# Side-chain replacements in a nanobody against the YdaS antitoxin

The target was YdaS, the antitoxin of the YdaST toxin-antitoxin system from Novosphingobium.

Target sequence: MRMDHQTIITDLGGIRALARKLGHNSHTTVQAWFDRNRIPLDRWEEVLGAAKNEGSALSVSDLLPQELRDAAA

Starting nanobody (VHH), numbered sequentially along the chain: EVQLVESGGGLVQAGDSLRLSCTASGRISLSPASAWFRQAPGKEREFVSVIFWGVPLFDYADSVRGRFSISADSAKNTVYLQMNSLKPEDTAVYYCAVFQELPSSSNSPWTPKVHWGQGTQVTVSS

Here is the predicted structure of the unmutated complex.
Amino acid sequence: MRMDHQTIITDLGGIRALARKLGHNSHTTVQAWFDRNRIPLDRWEEVLGAAKNEGSALSVSDLLPQELRDAAA
Amino acid sequence: EVQLVESGGGLVQAGDSLRLSCTASGRISLSPASAWFRQAPGKEREFVSVIFWGVPLFDYADSVRGRFSISADSAKNTVYLQMNSLKPEDTAVYYCAVFQELPSSSNSPWTPKVHWGQGTQVTVSS
């Protein structure tokens, strides 16, 4: 069962840690993702790259919103 | 209007290969991501593979990793799924999906706009 994007951000070390892993100048972009429980689709590549660099098993399917999988049913 | 058309399905034997195509028509953009899903009888639709346009990012479900390969041809507005070493467990209707997300102009809960094709049947006999 895929967790929401807030949980994904927390699992990658939290807002500030993820922002540092992504090379952002500040945490404000990741903070916005967290507050809205939404990592924009055009940001998935960089998040997956950061996750892979730290040995996380995070995959694209983990980022897919539950409603996409449920809409298929 | 806007349609995704899958093709390339069929009946094959275990060990065979098939190549699925998904072509967008109308005003559908295949960017930023296109994907394949499948649904076997009596099961929920499951993720198979995804490709991001313009960047070399791909992913696969564990059940198909190493056997399936996703690719894209921007000139033809088409995404492909090459399926090798097919197994009876791969029997399903395969659906093309494209993910579109409006630029962050909305504060509503995150819901990507997804366009689905009509599906193409793949049947793998033992």

All structures and binding outcomes described here were predicted by computer, not measured.

## Trial 1: leucine in place of Phe99, asparagine in place of Ser104

With leucine in place of Phe99 and asparagine in place of Ser104, both in the binder's CDR3 loop, the modelled interface was about as good as before. Phe99 had rested against target Leu64 and Leu68, whereas leucine met Pro65 and Leu68. Asn104 only grazed target Arg38, Pro40 and Leu41, where serine had made no lasting contact. The binder shifted and picked up other contacts without net benefit, so the starting design remained the current lead.

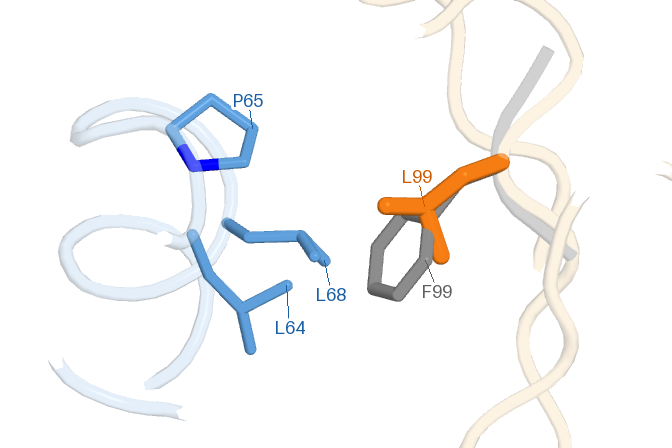
Leucine (orange) in place of Phe99 (gray), with target Leu64, Pro65 and Leu68 in blue and the old binder laid onto the new pose. Only one of the repeated predictions is pictured each time, with dashes for its possible hydrogen bonds; some don't hold up in repeat predictions, and the text doesn't count them.

## Trial 2: arginine in place of Pro32

Arginine in place of Pro32, in CDR1, left the modelled interface essentially unchanged. Like proline, it lay against target Leu41, and it added a salt bridge to Asp42. However, binder Glu101 now also sat near that aspartate, and repulsion between the negative charges may have offset the gain. The replacement was not kept.

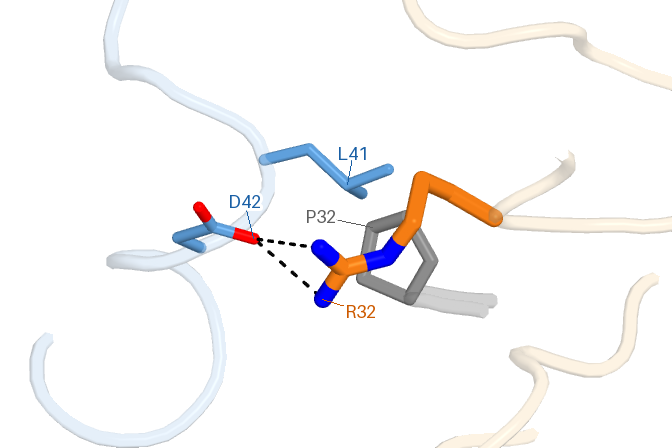
Arginine in place of Pro32, with target Leu41 and Asp42.

## Trial 3: leucine in place of Ala33

The modelled interface improved with leucine in place of Ala33 in CDR1. Alanine had scarcely reached target Leu41, while the longer leucine settled against Trp44 and Leu64, probably filling hydrophobic space that a methyl group left open. Nearby contacts rearranged, with binder Phe99 trading target Leu68 for Pro65. This design became the current lead.

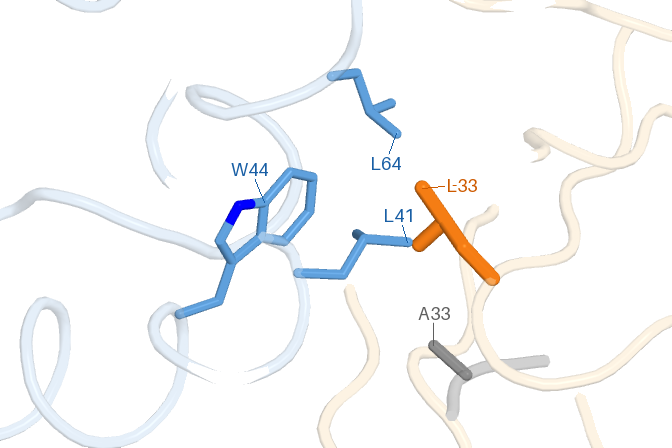
Leucine in place of Ala33, with target Leu41, Trp44 and Leu64.

## Trial 4: lysine in place of Leu33

With lysine in place of Leu33, the modelled interface deteriorated sharply. Leucine had nestled against target Trp44 and Leu64, but the lysine variant could not be placed reliably on the target, leaving no new contacts to interpret. A plausible cause was the cost of burying a charge among nonpolar side chains. Leu33 stayed.

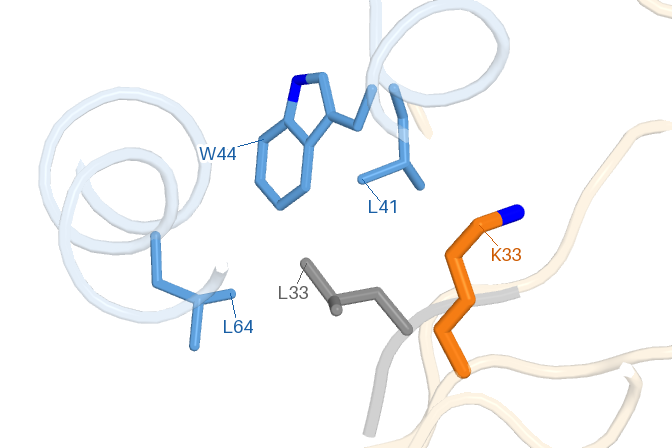
Lysine in place of Leu33, with target Leu41, Trp44 and Leu64.

## Trial 5: isoleucine in place of Phe58

Isoleucine in place of Phe58, in CDR2, improved the modelled interface and was carried forward. Both side chains merely brushed target Val60, and the contact that appeared was in another loop, between binder Pro112 and target Arg38. The local contacts did not explain the gain, which may have been indirect.

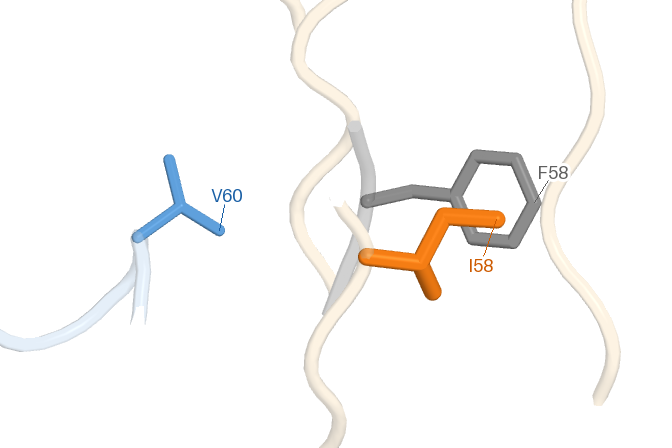
Isoleucine in place of Phe58, with target Val60.

## Trial 6: tryptophan in place of Pro32, aspartate in place of Trp110

When tryptophan in place of Pro32 was combined with aspartate in place of Trp110, the modelled interface deteriorated. In the current lead, Trp110 of CDR3 lay across target Arg36, Arg38 and Pro40, whereas aspartate found no stable partner. Trp32 also touched target Leu41 more lightly than proline had. Losing the broad ring at 110 was a plausible cause, but the two effects could not be separated. Neither replacement was kept.

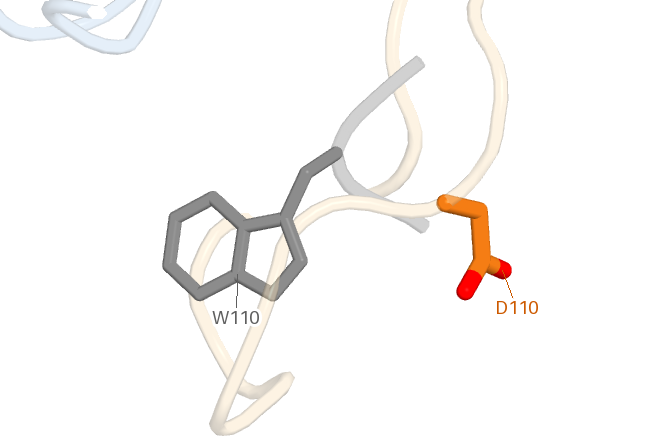
Aspartate in place of Trp110, with the old binder laid onto the new pose and no target residue near enough to draw.

## Trial 7: isoleucine in place of Leu33

Isoleucine in place of Leu33 made the modelled interface deteriorate severely. Leucine by then sat against target Leu41 and Trp44, but its isomer gave no trustworthy binding arrangement. The two are similarly hydrophobic, so shape was the likely issue: isoleucine branches next to the backbone, and leucine one carbon farther out. The current lead kept leucine.

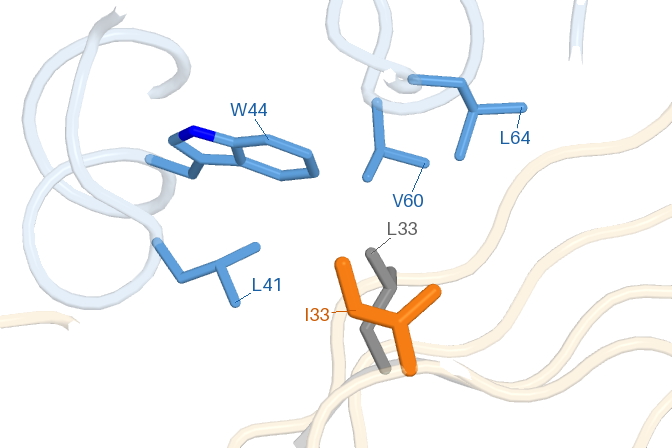
Isoleucine in place of Leu33, with target Leu41, Trp44, Val60 and Leu64.

## Trial 8: valine in place of Phe52, tyrosine in place of Phe99

Valine in place of Phe52 in CDR2 came together with tyrosine in place of Phe99 in CDR3, and the modelled interface improved. The smaller Val52 kept contact with target Trp44 but gave up Leu41. Tyr99 retained target Pro65, reached Leu41 and formed a hydrogen bond to Arg38, an option that tyrosine's hydroxyl provides. Binder Leu57 also gained contact with target Trp44 and Glu45. This trial alone could not divide the credit, and both replacements entered the current lead.

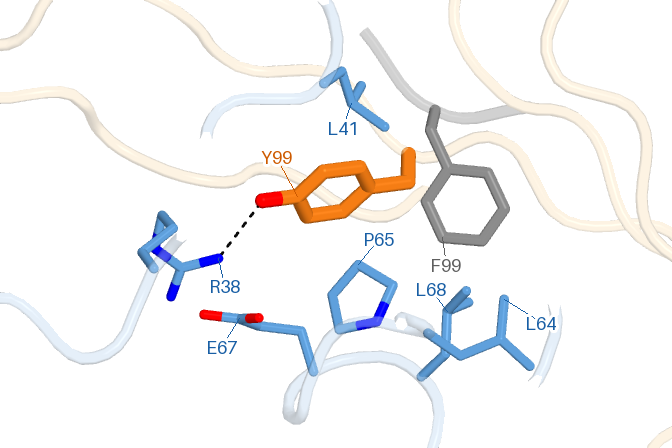
Tyrosine in place of Phe99, with target Arg38, Leu41, Leu64, Pro65, Glu67 and Leu68.

## Trial 9: valine in place of Leu57

The modelled interface deteriorated with valine in place of Leu57 in CDR2. Leucine had spanned target Trp44, Glu45, Leu48 and Val60, while valine reached only Glu45 and Val60. Nearby, binder Asp59 lost hydrogen bonds to target Ser59 and Ser61. Valine was apparently too short for this patch, and a new salt bridge from binder Glu101 to target Arg38 did not compensate. Leu57 was retained.

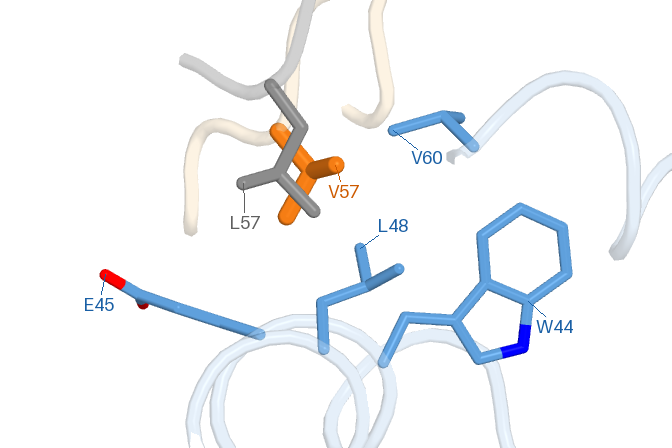
Valine in place of Leu57, with target Trp44, Glu45, Leu48 and Val60.

## Trial 10: histidine in place of Asp59

Histidine in place of Asp59, in CDR2, brought a large deterioration of the modelled interface. Aspartate had hydrogen-bonded to target Ser59 and Ser61, including the backbone of Ser61, while histidine kept only the contact with Val60. A compact carboxylate suits the hydroxyls and exposed backbone amides at the start of a helix, and the bulkier ring probably could not match that geometry. Asp59 stayed.

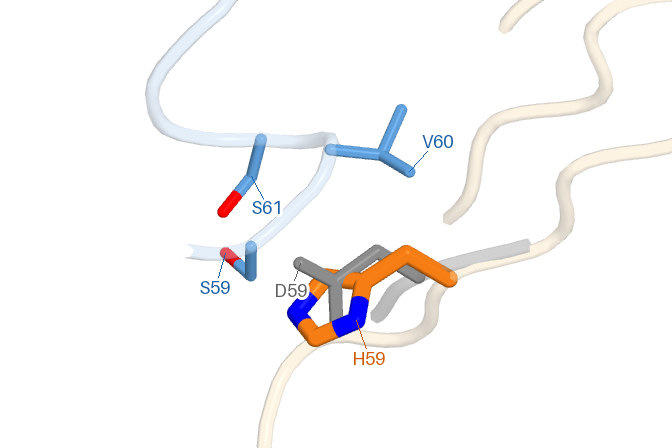
Histidine in place of binder Asp59, with target Ser59, Val60 and Ser61.

## Trial 11: threonine in place of Asn107

Threonine in place of Asn107 made no appreciable difference to the modelled interface. Neither residue at this CDR3 position engaged the target consistently, so there was probably little to gain or lose. The current lead stood.

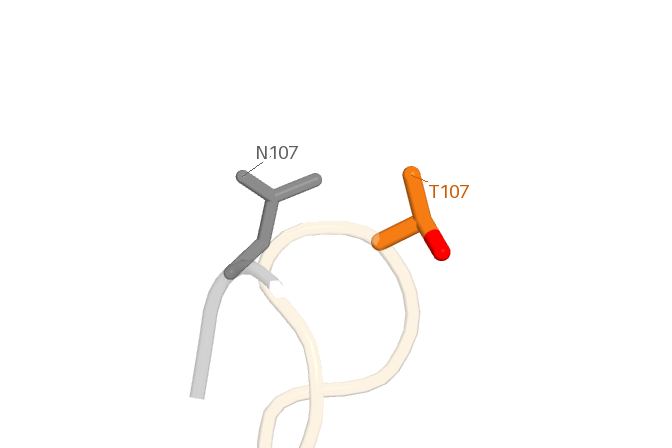
Threonine in place of Asn107, with the old binder laid onto the new pose and no target residue close enough to show.

## Trial 12: valine in place of Leu33

With valine in place of Leu33, the modelled interface deteriorated. Valine still met target Leu41 but no longer reached Trp44. Binder Asp59 also loosened its hold on target Ser61, and binder Tyr99 lost target Leu41. Taken with alanine, lysine and isoleucine, this suggested a need for leucine's particular combination of reach, shape and nonpolar character. Valine was discarded.

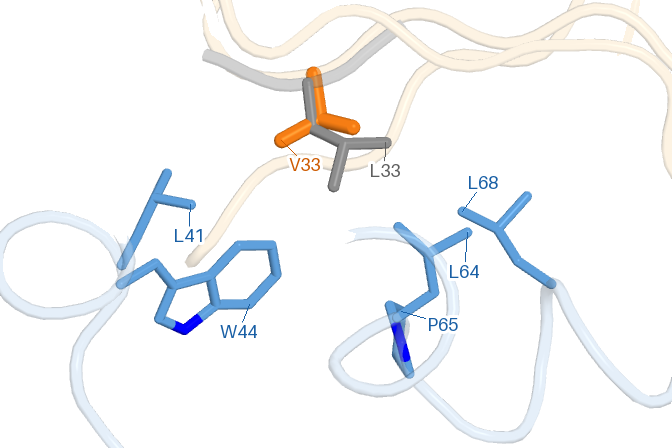
Valine in place of Leu33, with target Leu41, Trp44, Leu64, Pro65 and Leu68.

## Trial 13: phenylalanine in place of Pro112

The modelled interface held level with phenylalanine in place of Pro112 in CDR3. The aromatic ring leaned on target Arg38 and Glu67, as proline had, while binder Leu57 lost touch with target Glu45. The added bulk found no new partner and was not carried forward.

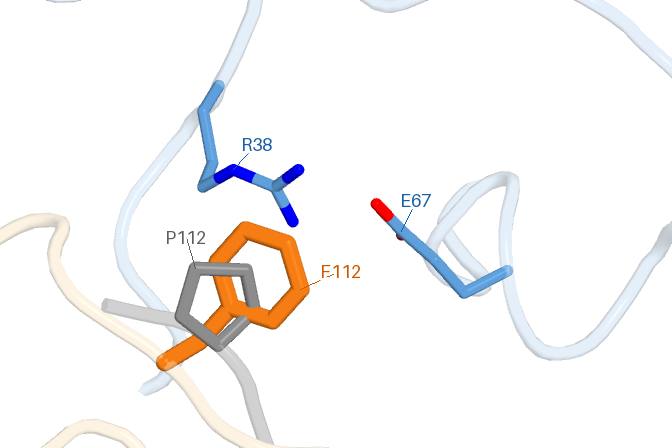
Phenylalanine in place of Pro112, with target Arg38 and Glu67.

## Trial 14: arginine in place of Pro32

Arginine in place of Pro32 was tried on the current lead, and the modelled interface improved. Arginine only skimmed target Leu41, where proline had sat firmly, and the salt bridge of trial 2 did not appear. Binder Glu101 gained target Pro40, while binder Pro112 and Val114 lost target Glu67 and Leu68, respectively. These contacts offered no clear explanation, but the contrast with trial 2 suggested that the effect depended on the replacements adopted in between. Arg32 joined the current lead.

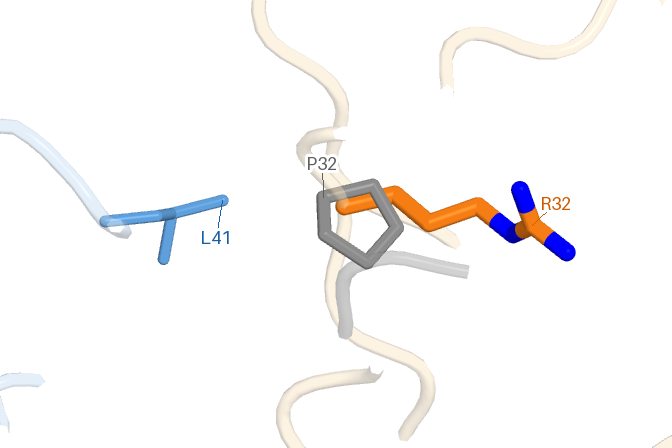
Arginine in place of Pro32, with target Leu41.

## Trial 15: valine in place of Ser108, tyrosine in place of Pro109

Together, valine in place of Ser108 and tyrosine in place of Pro109 left the modelled interface much as it was. Valine gave up serine's hydrogen bond to target Arg36, while tyrosine pressed against that arginine, which proline had hardly touched. The loss and gain in this stretch of CDR3 may have cancelled out. Neither replacement was adopted.

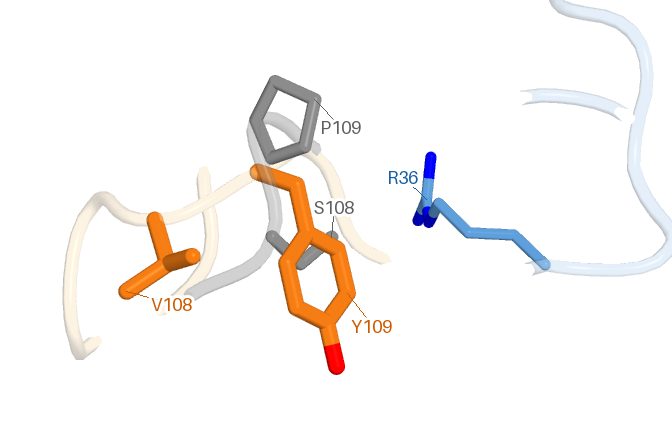
Valine in place of Ser108 and tyrosine in place of Pro109, with target Arg36.

## Trial 16: asparagine in place of Ser31

With asparagine in place of Ser31 in CDR1, the modelled interface neither improved nor deteriorated noticeably. Asparagine turned a glancing contact with target Leu41 into a fuller one, perhaps adding little because binder Leu33, Tyr99 and Glu101 already covered that residue. Ser31 remained.

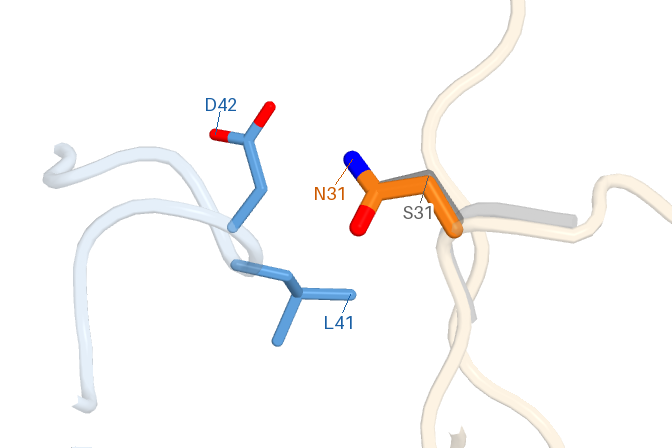
Asparagine in place of Ser31, with target Leu41 and Asp42.

## Trial 17: phenylalanine in place of Val52

Phenylalanine in place of Val52 restored the starting residue, and the modelled interface deteriorated. The ring lay against target Leu41 instead of Trp44, and binder Leu57 lost the contacts with target Trp44 and Glu45 that it had gained in trial 8. Despite some new contacts elsewhere, the larger side chain seemed to disturb CDR2 packing. This reversal isolated a benefit of valine in the current lead, which kept Val52.

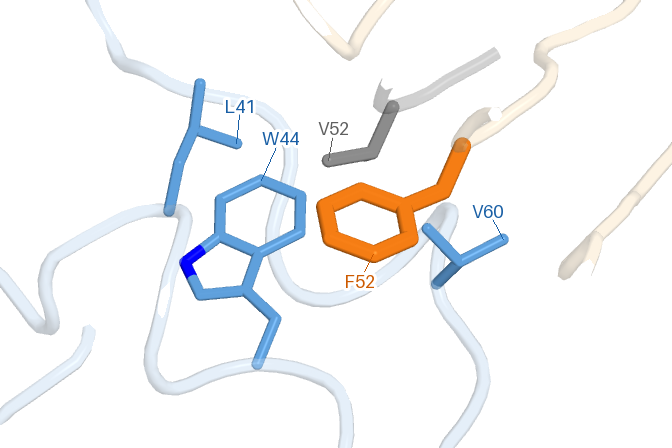
Phenylalanine in place of Val52, with target Leu41, Trp44 and Val60.

## Trial 18: serine in place of Val52

Serine in place of Val52 caused the modelled interface to deteriorate. The small polar residue lost valine's contact with target Trp44 and found no steady substitute. Binder Tyr99 exchanged target Leu41 for Leu68, and binder Phe37 lost target Ala72. With phenylalanine also disfavored, the position appeared to suit a modest hydrophobic side chain. Valine was retained.

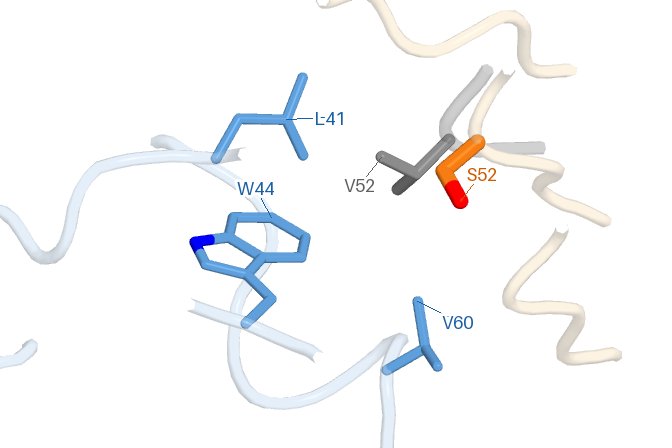
Serine in place of Val52, with target Leu41, Trp44 and Val60.

## Trial 19: asparagine in place of Ser31, threonine in place of Asn107

Combining asparagine in place of Ser31 with threonine in place of Asn107 left the modelled interface about the same. Asn31 again sat more fully against target Leu41 than serine had, and position 107 still lacked a consistent partner. Neutral separately and together, the replacements were not kept.

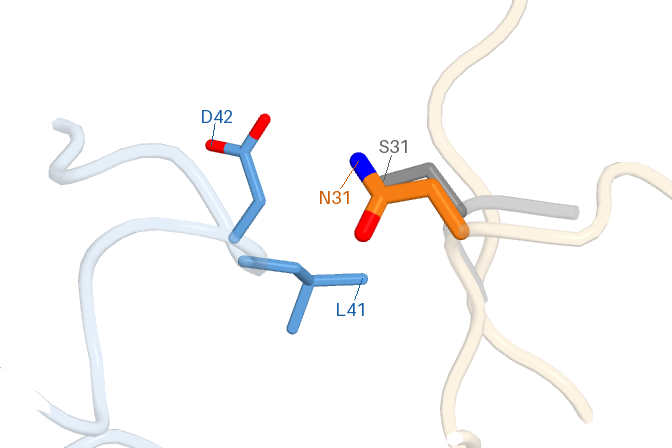
Asparagine in place of Ser31, with target Leu41 and Asp42.

## The resulting design

The best design overall came from trial 14, and its modelled interface was greatly improved over the start and confidently predicted. It carried arginine in place of Pro32, leucine in place of Ala33, valine in place of Phe52, isoleucine in place of Phe58 and tyrosine in place of Phe99.

Final sequence: EVQLVESGGGLVQAGDSLRLSCTASGRISLSRLSAWFRQAPGKEREFVSVIVWGVPLIDYADSVRGRFSISADSAKNTVYLQMNSLKPEDTAVYYCAVYQELPSSSNSPWTPKVHWGQGTQVTVSS

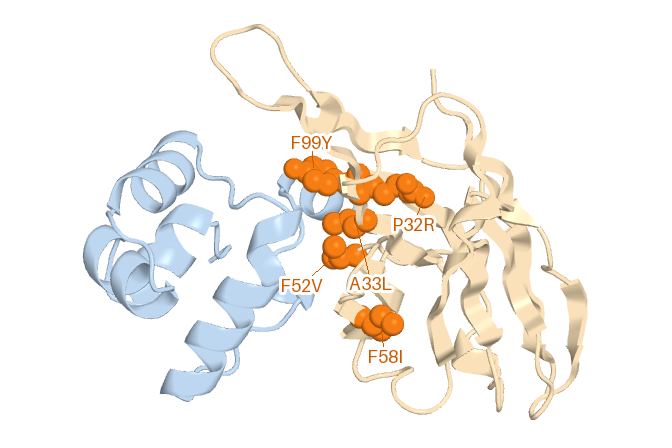
The whole final complex, with the target pale blue, the binder pale orange and the side chains that differ from the start as orange spheres.

## What this target wants from a binder

The predictions favored closely fitted aliphatic side chains against the target's hydrophobic patch of Leu41, Trp44, Leu48 and Val60. That meant leucine at binder position 33, valine at 52 and leucine at 57, all touching target Trp44. Beside this patch, they strongly favored aspartate over histidine at binder position 59, where it hydrogen-bonded to target Ser59 and Ser61.

In CDR3, the favored design set Tyr99 against target Arg38, Leu41 and Pro65, and Trp110 against target Arg36 and Arg38, although neither aromatic position was changed alone. Binder Glu101 hydrogen-bonded to the backbone of target Leu41, and framework residues Phe37, Phe47 and Trp116 together covered target Leu64, Leu68, Ala71 and Ala72. Those binder positions were never varied. Binder Arg32 and Ile58 were also favored, for reasons their faint contacts did not reveal.

The predictions argued against a charged, shorter or beta-branched residue at binder position 33, a bulky ring or small polar residue at 52, and a shorter side chain at 57. Extra contact at 31 and extra bulk at 112 brought no predicted gain. Overall, they favored preserving the fit around target Trp44 and the neighboring serine hydrogen bonds over adding contacts elsewhere.